# Side-chain replacements in a minibinder against an Rce1 family protein

The target was a type II CAAX prenyl endopeptidase Rce1 family protein from Paracoccaceae.

Target sequence: MGWYLARGLGTVLLVPLVEELFFRDYLEGKLRLGQGRAWAVAAALVSASAFAALHDRWAEALVAGLVFSWVCRRRGRIGDAVLAHAVANAVVYGVAVTTGNLQII

Starting binder sequence: PQEEELKRKQEKQQQILLLPFLIYFGDLQKDIDDGVDLSDDEIDYRATVTGIMLFAYLWEVAVAAL

Here is the predicted structure of the unmutated complex.
């Protein structure tokens, strides 16, 4: 069982869930100061920038954050963003484990 | 040097999980204190999200301790 399963569950499931609930559901909602598409885009940009600022690979995180925001907003479902993020993290985690390059996680 | 890098990444991950919990829970607590009339569905959702954030934080802390 071991360390890799525990680490993988956190990285693939818990972390994406918390990050999307906070950045897309909570933070974008708070940042949306008005109605309309311009306010939605501005909220998404600021939220994705804050998400990126918390990661060493900020450029990749910024792009991912914008994608996750788009995924969330196209149907208005946070579950879509959580799934997309979890899949992305699963791919990164799997690559890191199989190649031994744990720097990417 | 590799131990320091691992420790830094673990601490950063914990901060990324702890900060959302504190902000989210604090915002819920503030609305309750201010007397905001939250629906039962809103209370249930926000409490669930708070619990998920706390659980994720504690999980990552426990994993770091191993």
């Amino acid at each position: 069982m071991g360390w890799y399963l525990a680490r993988g569950l956190g990285t693939v499931l818990l972390v994406p869930l918390v990050e999307e609930l906070f950045f897309r559901d909570y933070l974008e909602g708070k940042l949306r100061l008005g109605q309309g598409r311009a306010w939605a885009v501005a909220a998404a940009l600021v939220s994705a920038s804050a998400f990126a600022a918390l990661h060493d690979r900020w450029a990749e995180a910024l792009v991912a954050g914008l994608v996750f925001s788009w995924v969330c907003r196209r149907r208005g479902r946070i579950g879509d963003a959580v799934l997309a993020h979890a899949v992305a993290n699963a791919v990164v985690y799997g690559v890191a484990v199989t190649t031994g390059n744990l720097q990417i996680i | 040097p590799q131990e320091e890098e691992l420790k830094r990444k673990q601490e950063k991950q914990q901060q990324i999980l702890l900060l959302p919990f504190l902000i989210y829970f604090g915002d819920l607590q503030k609305d309750i204190d201010d007397g905001v009339d939250l629906s039962d569905d809103e209370i249930d959702y926000r409490a669930t999200v708070t619990g998920i954030m706390l659980f994720a934080y504690l999980w990552e802390v426990a994993v770091a301790a191993l």

Binding was never measured; all structures and outcomes described here are computational predictions.

## I16W, P20L and M53W

With I16W, P20L and M53W applied, predicted binding was greatly reduced. Binder I16 had rested on target L54, P20 on target F22, and M53 on target V18, L21 and F22. The mutant could not be placed reliably, perhaps because the added bulk crowded this hydrophobic patch.

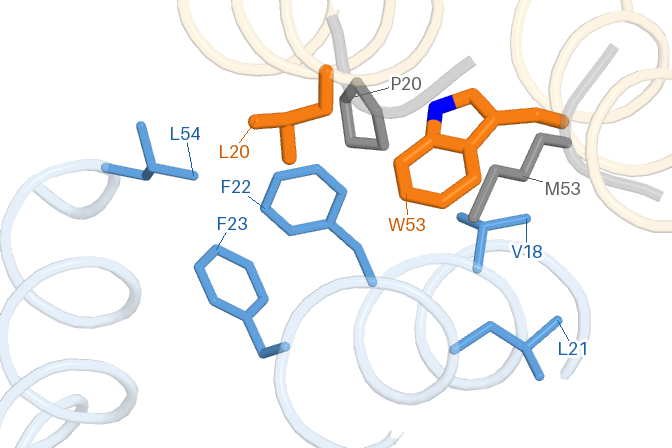
M53W and P20L near target V18, L21 and F22, with old side chains gray, new ones orange and target residues blue. Each close-up shows one of several predicted models, with close polar atoms joined by dashes; some don't hold up in repeat predictions, and the text doesn't count them.

## K9Q, Q13R and M53I

With K9Q, Q13R and M53I, the mutant ranked below the parent sequence in predicted binding. Binder Q9 lost lysine's hydrogen bond to the target Q103 backbone, and I53 kept only target V18. Binder R13 hydrogen-bonded to target T11 but brought a positive charge near target R7. Repulsion and lost packing may both have contributed.

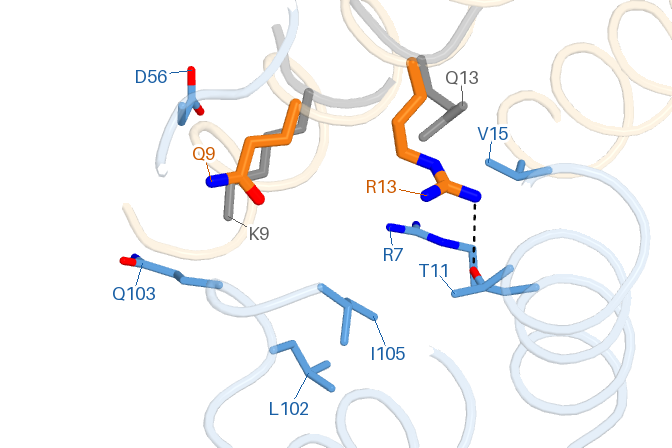
K9Q and Q13R near target R7, T11, V15 and Q103.

## K9N and M53W

K9N and M53W were predicted to leave the binder holding the target far less tightly. No dependable arrangement emerged to show what became of the contacts with target Q103, V18, L21 and F22. Both M53W mutants behaved this way, casting suspicion on tryptophan without isolating it.

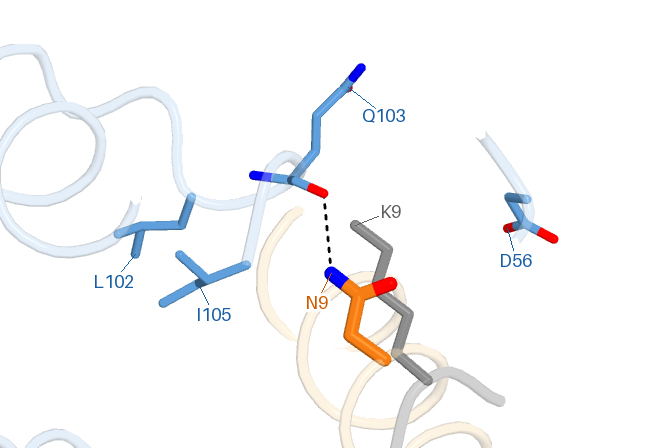
K9N near target L102, Q103 and I105.

## L66A

Computed binding after L66A was on par with that of the parent sequence, which was retained. Both side chains at the binder's C-terminus only grazed target W3, so there was apparently little to lose.

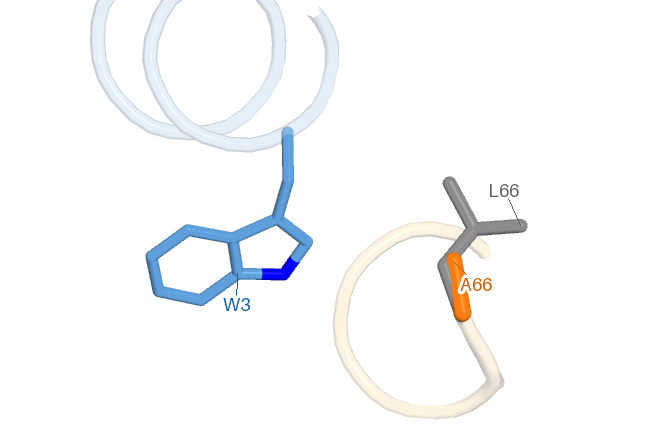
L66A near target W3.

## L17W, V63I and L66F

Introducing L17W, V63I and L66F was predicted to weaken binding sharply. Binder L17 had lain against target V15 and V18, V63 against target A6 and R7, and L66 loosely beside target W3. The mutant's placement was uncertain; an oversized W17 was one possible cause.

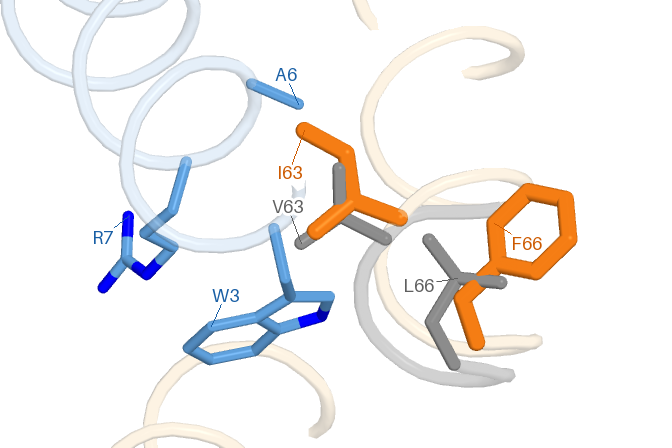
V63I and L66F near target W3, A6 and R7.

## D27F and E60L

With D27F and E60L applied, modelled binding was reduced. Binder D27 had leaned on target Y26 and formed a salt bridge with target K30; the uncharged F27 merely brushed Y26. Binder position 60 made little contact either way. The binder's first helix also lost polar links to target L54, D56 and Q103.

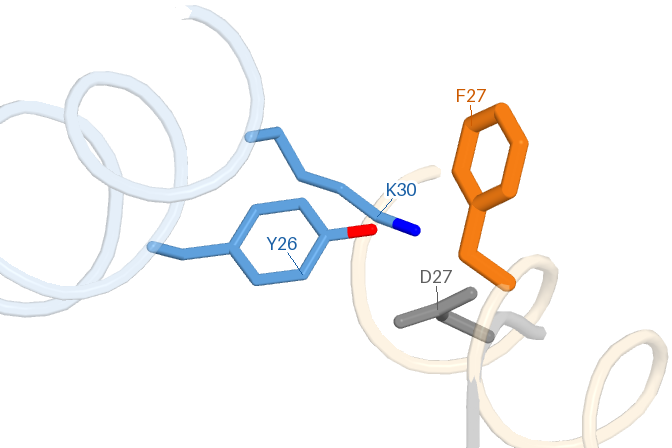
D27F near target Y26 and K30.

## M53Y

With M53Y, the mutant ranked below the parent sequence in computed binding. Tyrosine, in the binder's second helix, kept methionine's contacts with target V18, L21 and F22 and added hydrogen bonds to the L21 and F22 backbone. The contacts thus did not explain the decline; flexible methionine may simply have fitted better.

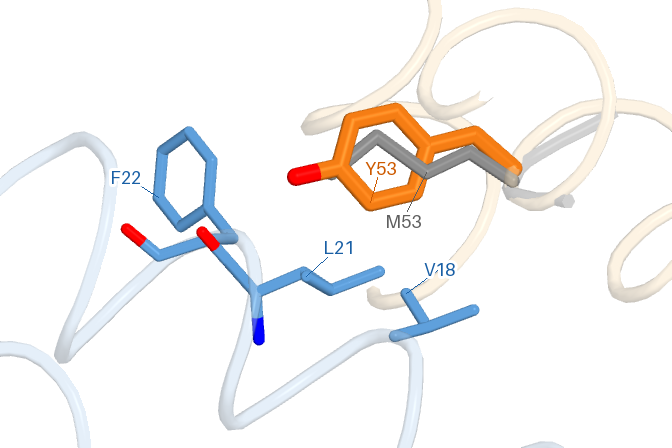
M53Y near target V18, L21 and F22.

## P20Q and Y45W

P20Q and Y45W were predicted to leave the binder more tightly bound, and this mutant became the parent sequence. Binder Q20 stayed against target F22, while W45 preserved tyrosine's hydrogen bond to target D25 and added packing against target L21. Either the larger ring or removing a proline from the first helix could have helped.

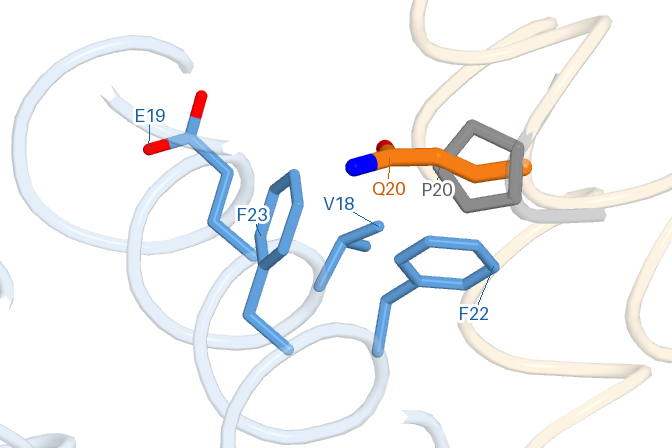
P20Q near target V18, E19, F22 and F23.

## A62I

Predicted binding after A62I roughly matched that of the parent sequence, and the replacement was not kept. Neither side chain at this second-helix position engaged the target steadily, consistent with the neutral result.

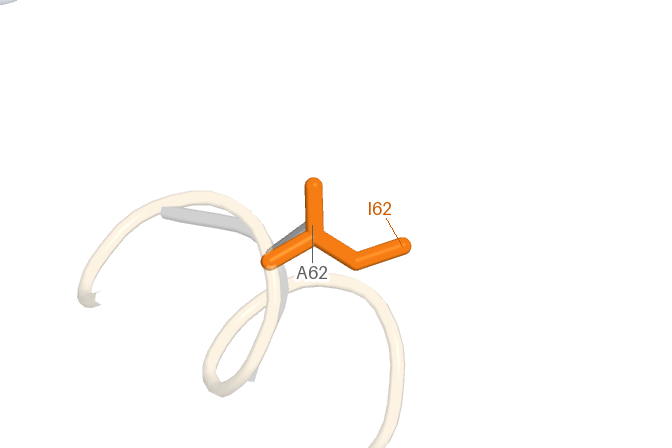
A62I, with no target residue close enough to be drawn.

## L6F, R8P and Q20Y

Introducing L6F, R8P and Q20Y weakened modelled binding. Binder Y20 reached beyond target F22 to V18, E19, F23 and L54, hydrogen-bonding to E19. However, binder F6 gave up target L102 and I105, and P8 lost arginine's salt bridge to target D56. These losses, or proline's strain on the helix, may have outweighed the gains.

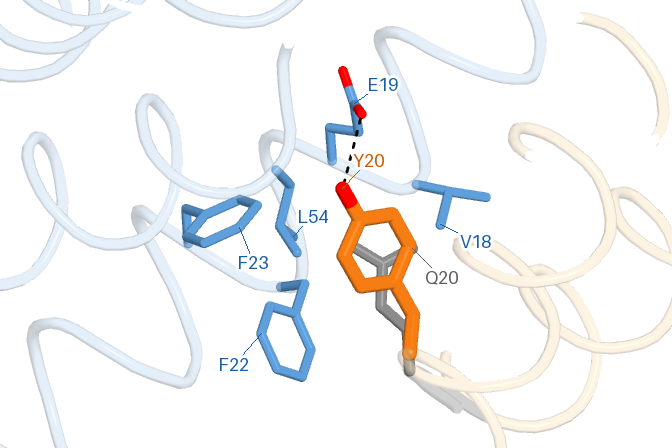
Q20Y near target V18, E19, F22, F23 and L54.

## I16Q

With I16Q applied, predicted binding was enhanced, and the replacement was carried forward. Glutamine, in the binder's first helix, retained isoleucine's contact with target L54 and added a hydrogen bond to its backbone. The site apparently suited a side chain that could both pack and satisfy a polar backbone group.

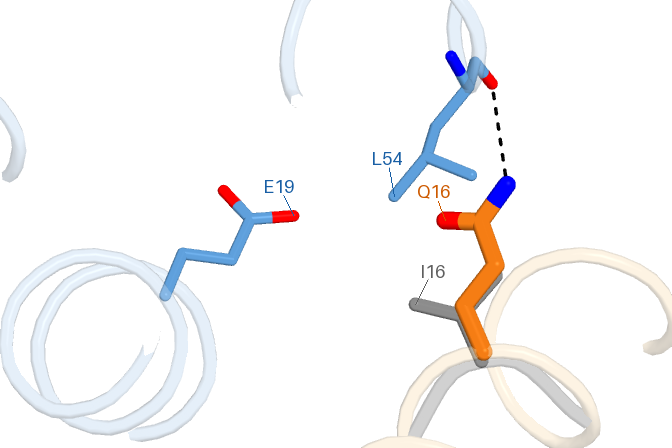
I16Q near target E19 and L54.

## E5F, K9F and F55Y

With E5F, K9F and F55Y, the mutant ranked above the parent sequence in predicted binding and replaced it. Binder E5 had sat near the like-charged target D56, whereas F5 lay against target L102 and Q103. Binder F9 traded a hydrogen bond to the target Q103 backbone for packing against target I105, and Y55 stayed on target L14. Less repulsion and more hydrophobic contact plausibly helped, although the replacements were not separated.

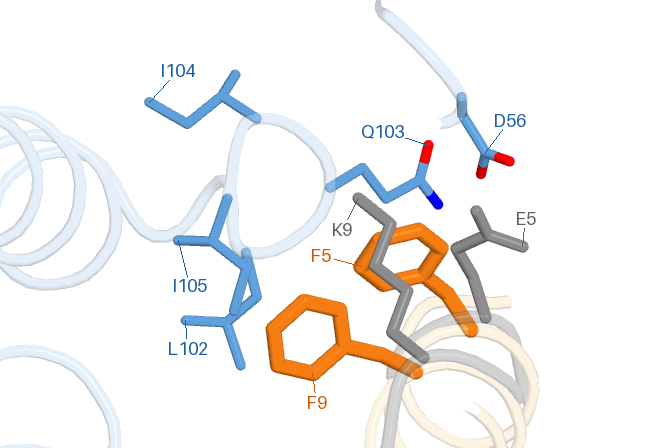
K9F and E5F near target D56, L102, Q103 and I105.

## P1I and Q13I

P1I and Q13I were predicted to leave the binder much more loosely bound. Binder position 1 only skimmed target Q103 before and after. Binder I13 largely lost glutamine's contact with target V15, and V63 disengaged from target W3. The shorter, branched isoleucine may have lacked the necessary reach.

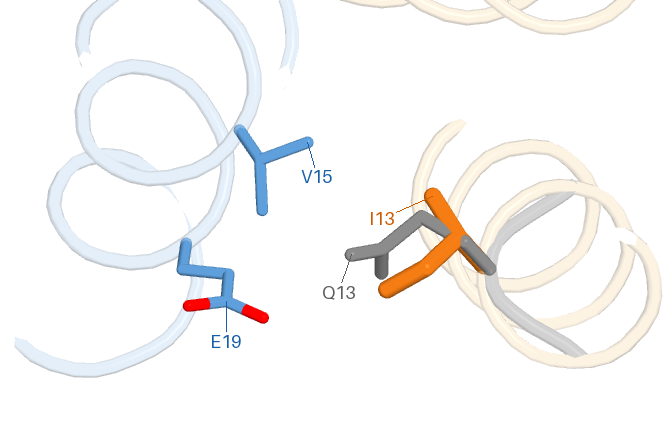
Q13I near target V15 and E19.

## W59L and V63L

Computed binding after W59L and V63L was far worse than that of the parent sequence. Binder W59 had covered target A6, L9 and L14 and hydrogen-bonded to the A6 backbone; L59 scarcely reached L14. Binder L63 kept target A6 and R7 but lost W3. Removing the indole ring seemed the likelier cause.

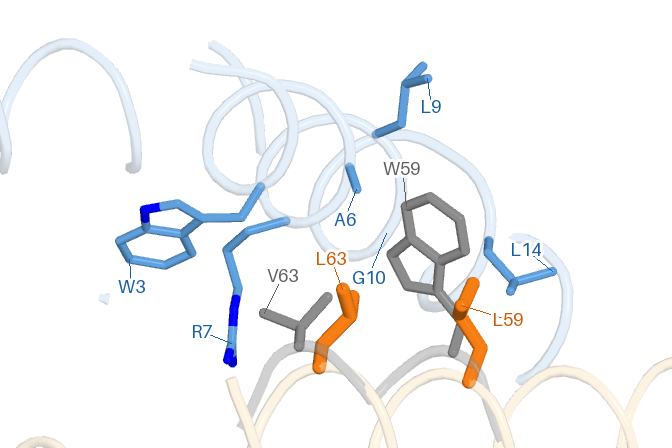
V63L and W59L near target W3, A6, R7, L9 and L14.

## Q20L, I52F and M53V

Introducing Q20L, I52F and M53V greatly weakened predicted binding. Binder L20 still met target F22, but F52 lost isoleucine's hold on target L17 and L21, and V53 retained only target V18. Poorer packing by the second helix probably accounted for much of the decline.

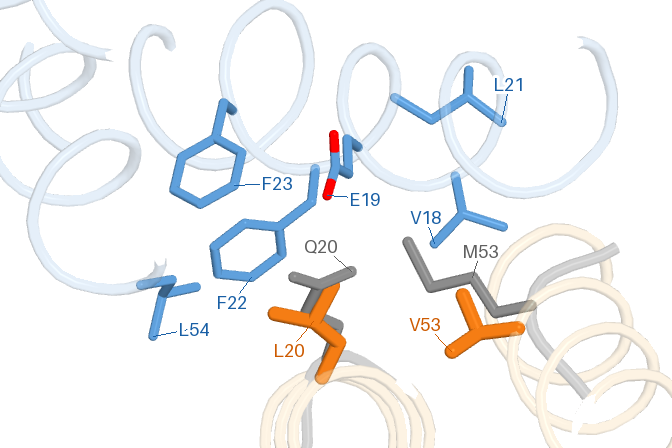
Q20L and M53V near target V18, L21 and F22.

## Y55D and E60S

With Y55D and E60S applied, modelled binding was strongly reduced. Neither new side chain contacted the target steadily, so binder Y55's packing against target L14 and E60's salt bridge with target R7 both disappeared. Nearby binder W59 also lost packing against target A6 and L9, suggesting a wider disturbance.

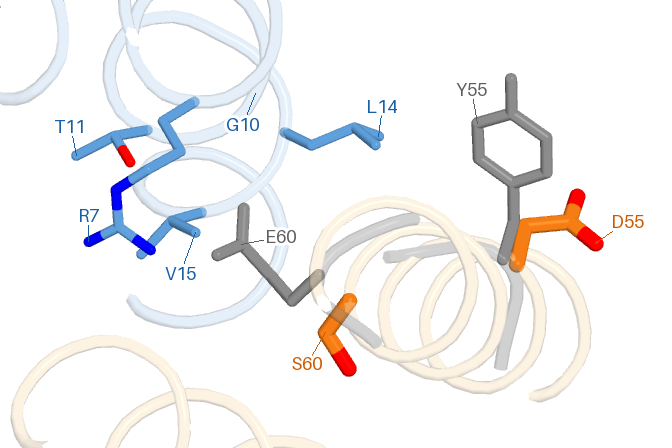
E60S and Y55D near target R7 and L14.

## F9L

With F9L, the mutant ranked below the parent sequence in predicted binding. Leucine still touched target I105, but hydrogen bonds from binder Q2 to target L102 and from binder Q10 to target R7 were lost. The larger phenylalanine may have seated the first helix better.

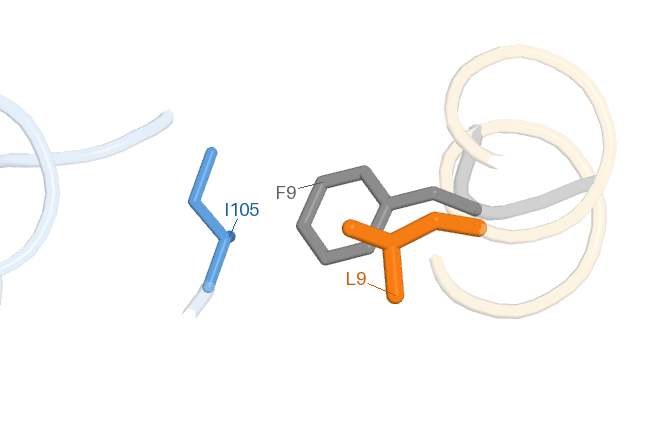
F9L near target I105.

## What the predictions favored

The best design carried E5F, K9F, I16Q, P20Q, Y45W and F55Y. Its interface was modelled with confidence, and its predicted binding far exceeded that of the start.

Final binder sequence: PQEEFLKRFQEKQQQQLLLQFLIYFGDLQKDIDDGVDLSDDEIDWRATVTGIMLYAYLWEVAVAAL

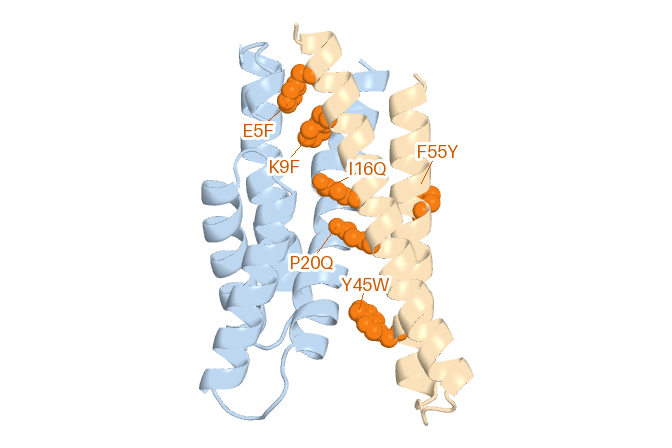
The final complex, with the target pale blue, the binder pale orange and side chains that differ from the start as orange spheres.

On the binder's first helix, the predictions favored aromatic F5 and F9 against the target's C-terminal L102, Q103 and I105. Glutamine suited binder positions 13, 16 and 20, facing target V15, L54 and F22, with Q16 also bonding to the backbone. Charges were complementary: binder K12 paired with target D56, D27 with target K30 and, on the second helix, E60 with target R7.

The second helix supplied much of the hydrophobic interface. The favored set was binder W45 at target L21 and D25, aliphatic I52 at target L17 and L21, flexible M53 across target V18, L21 and F22, aromatic Y55 on target L14, and W59 spanning target A6, L9 and L14.

The predictions argued against tyrosine at binder position 53 and leucine in place of F9, each tested alone. Combined replacements also suggested avoiding tryptophan at 16, 17 or 53, branched side chains at 13 or 53, loss of the rings at 55 and 59, proline within the first helix, and changes that break salt bridges or bring like charges together.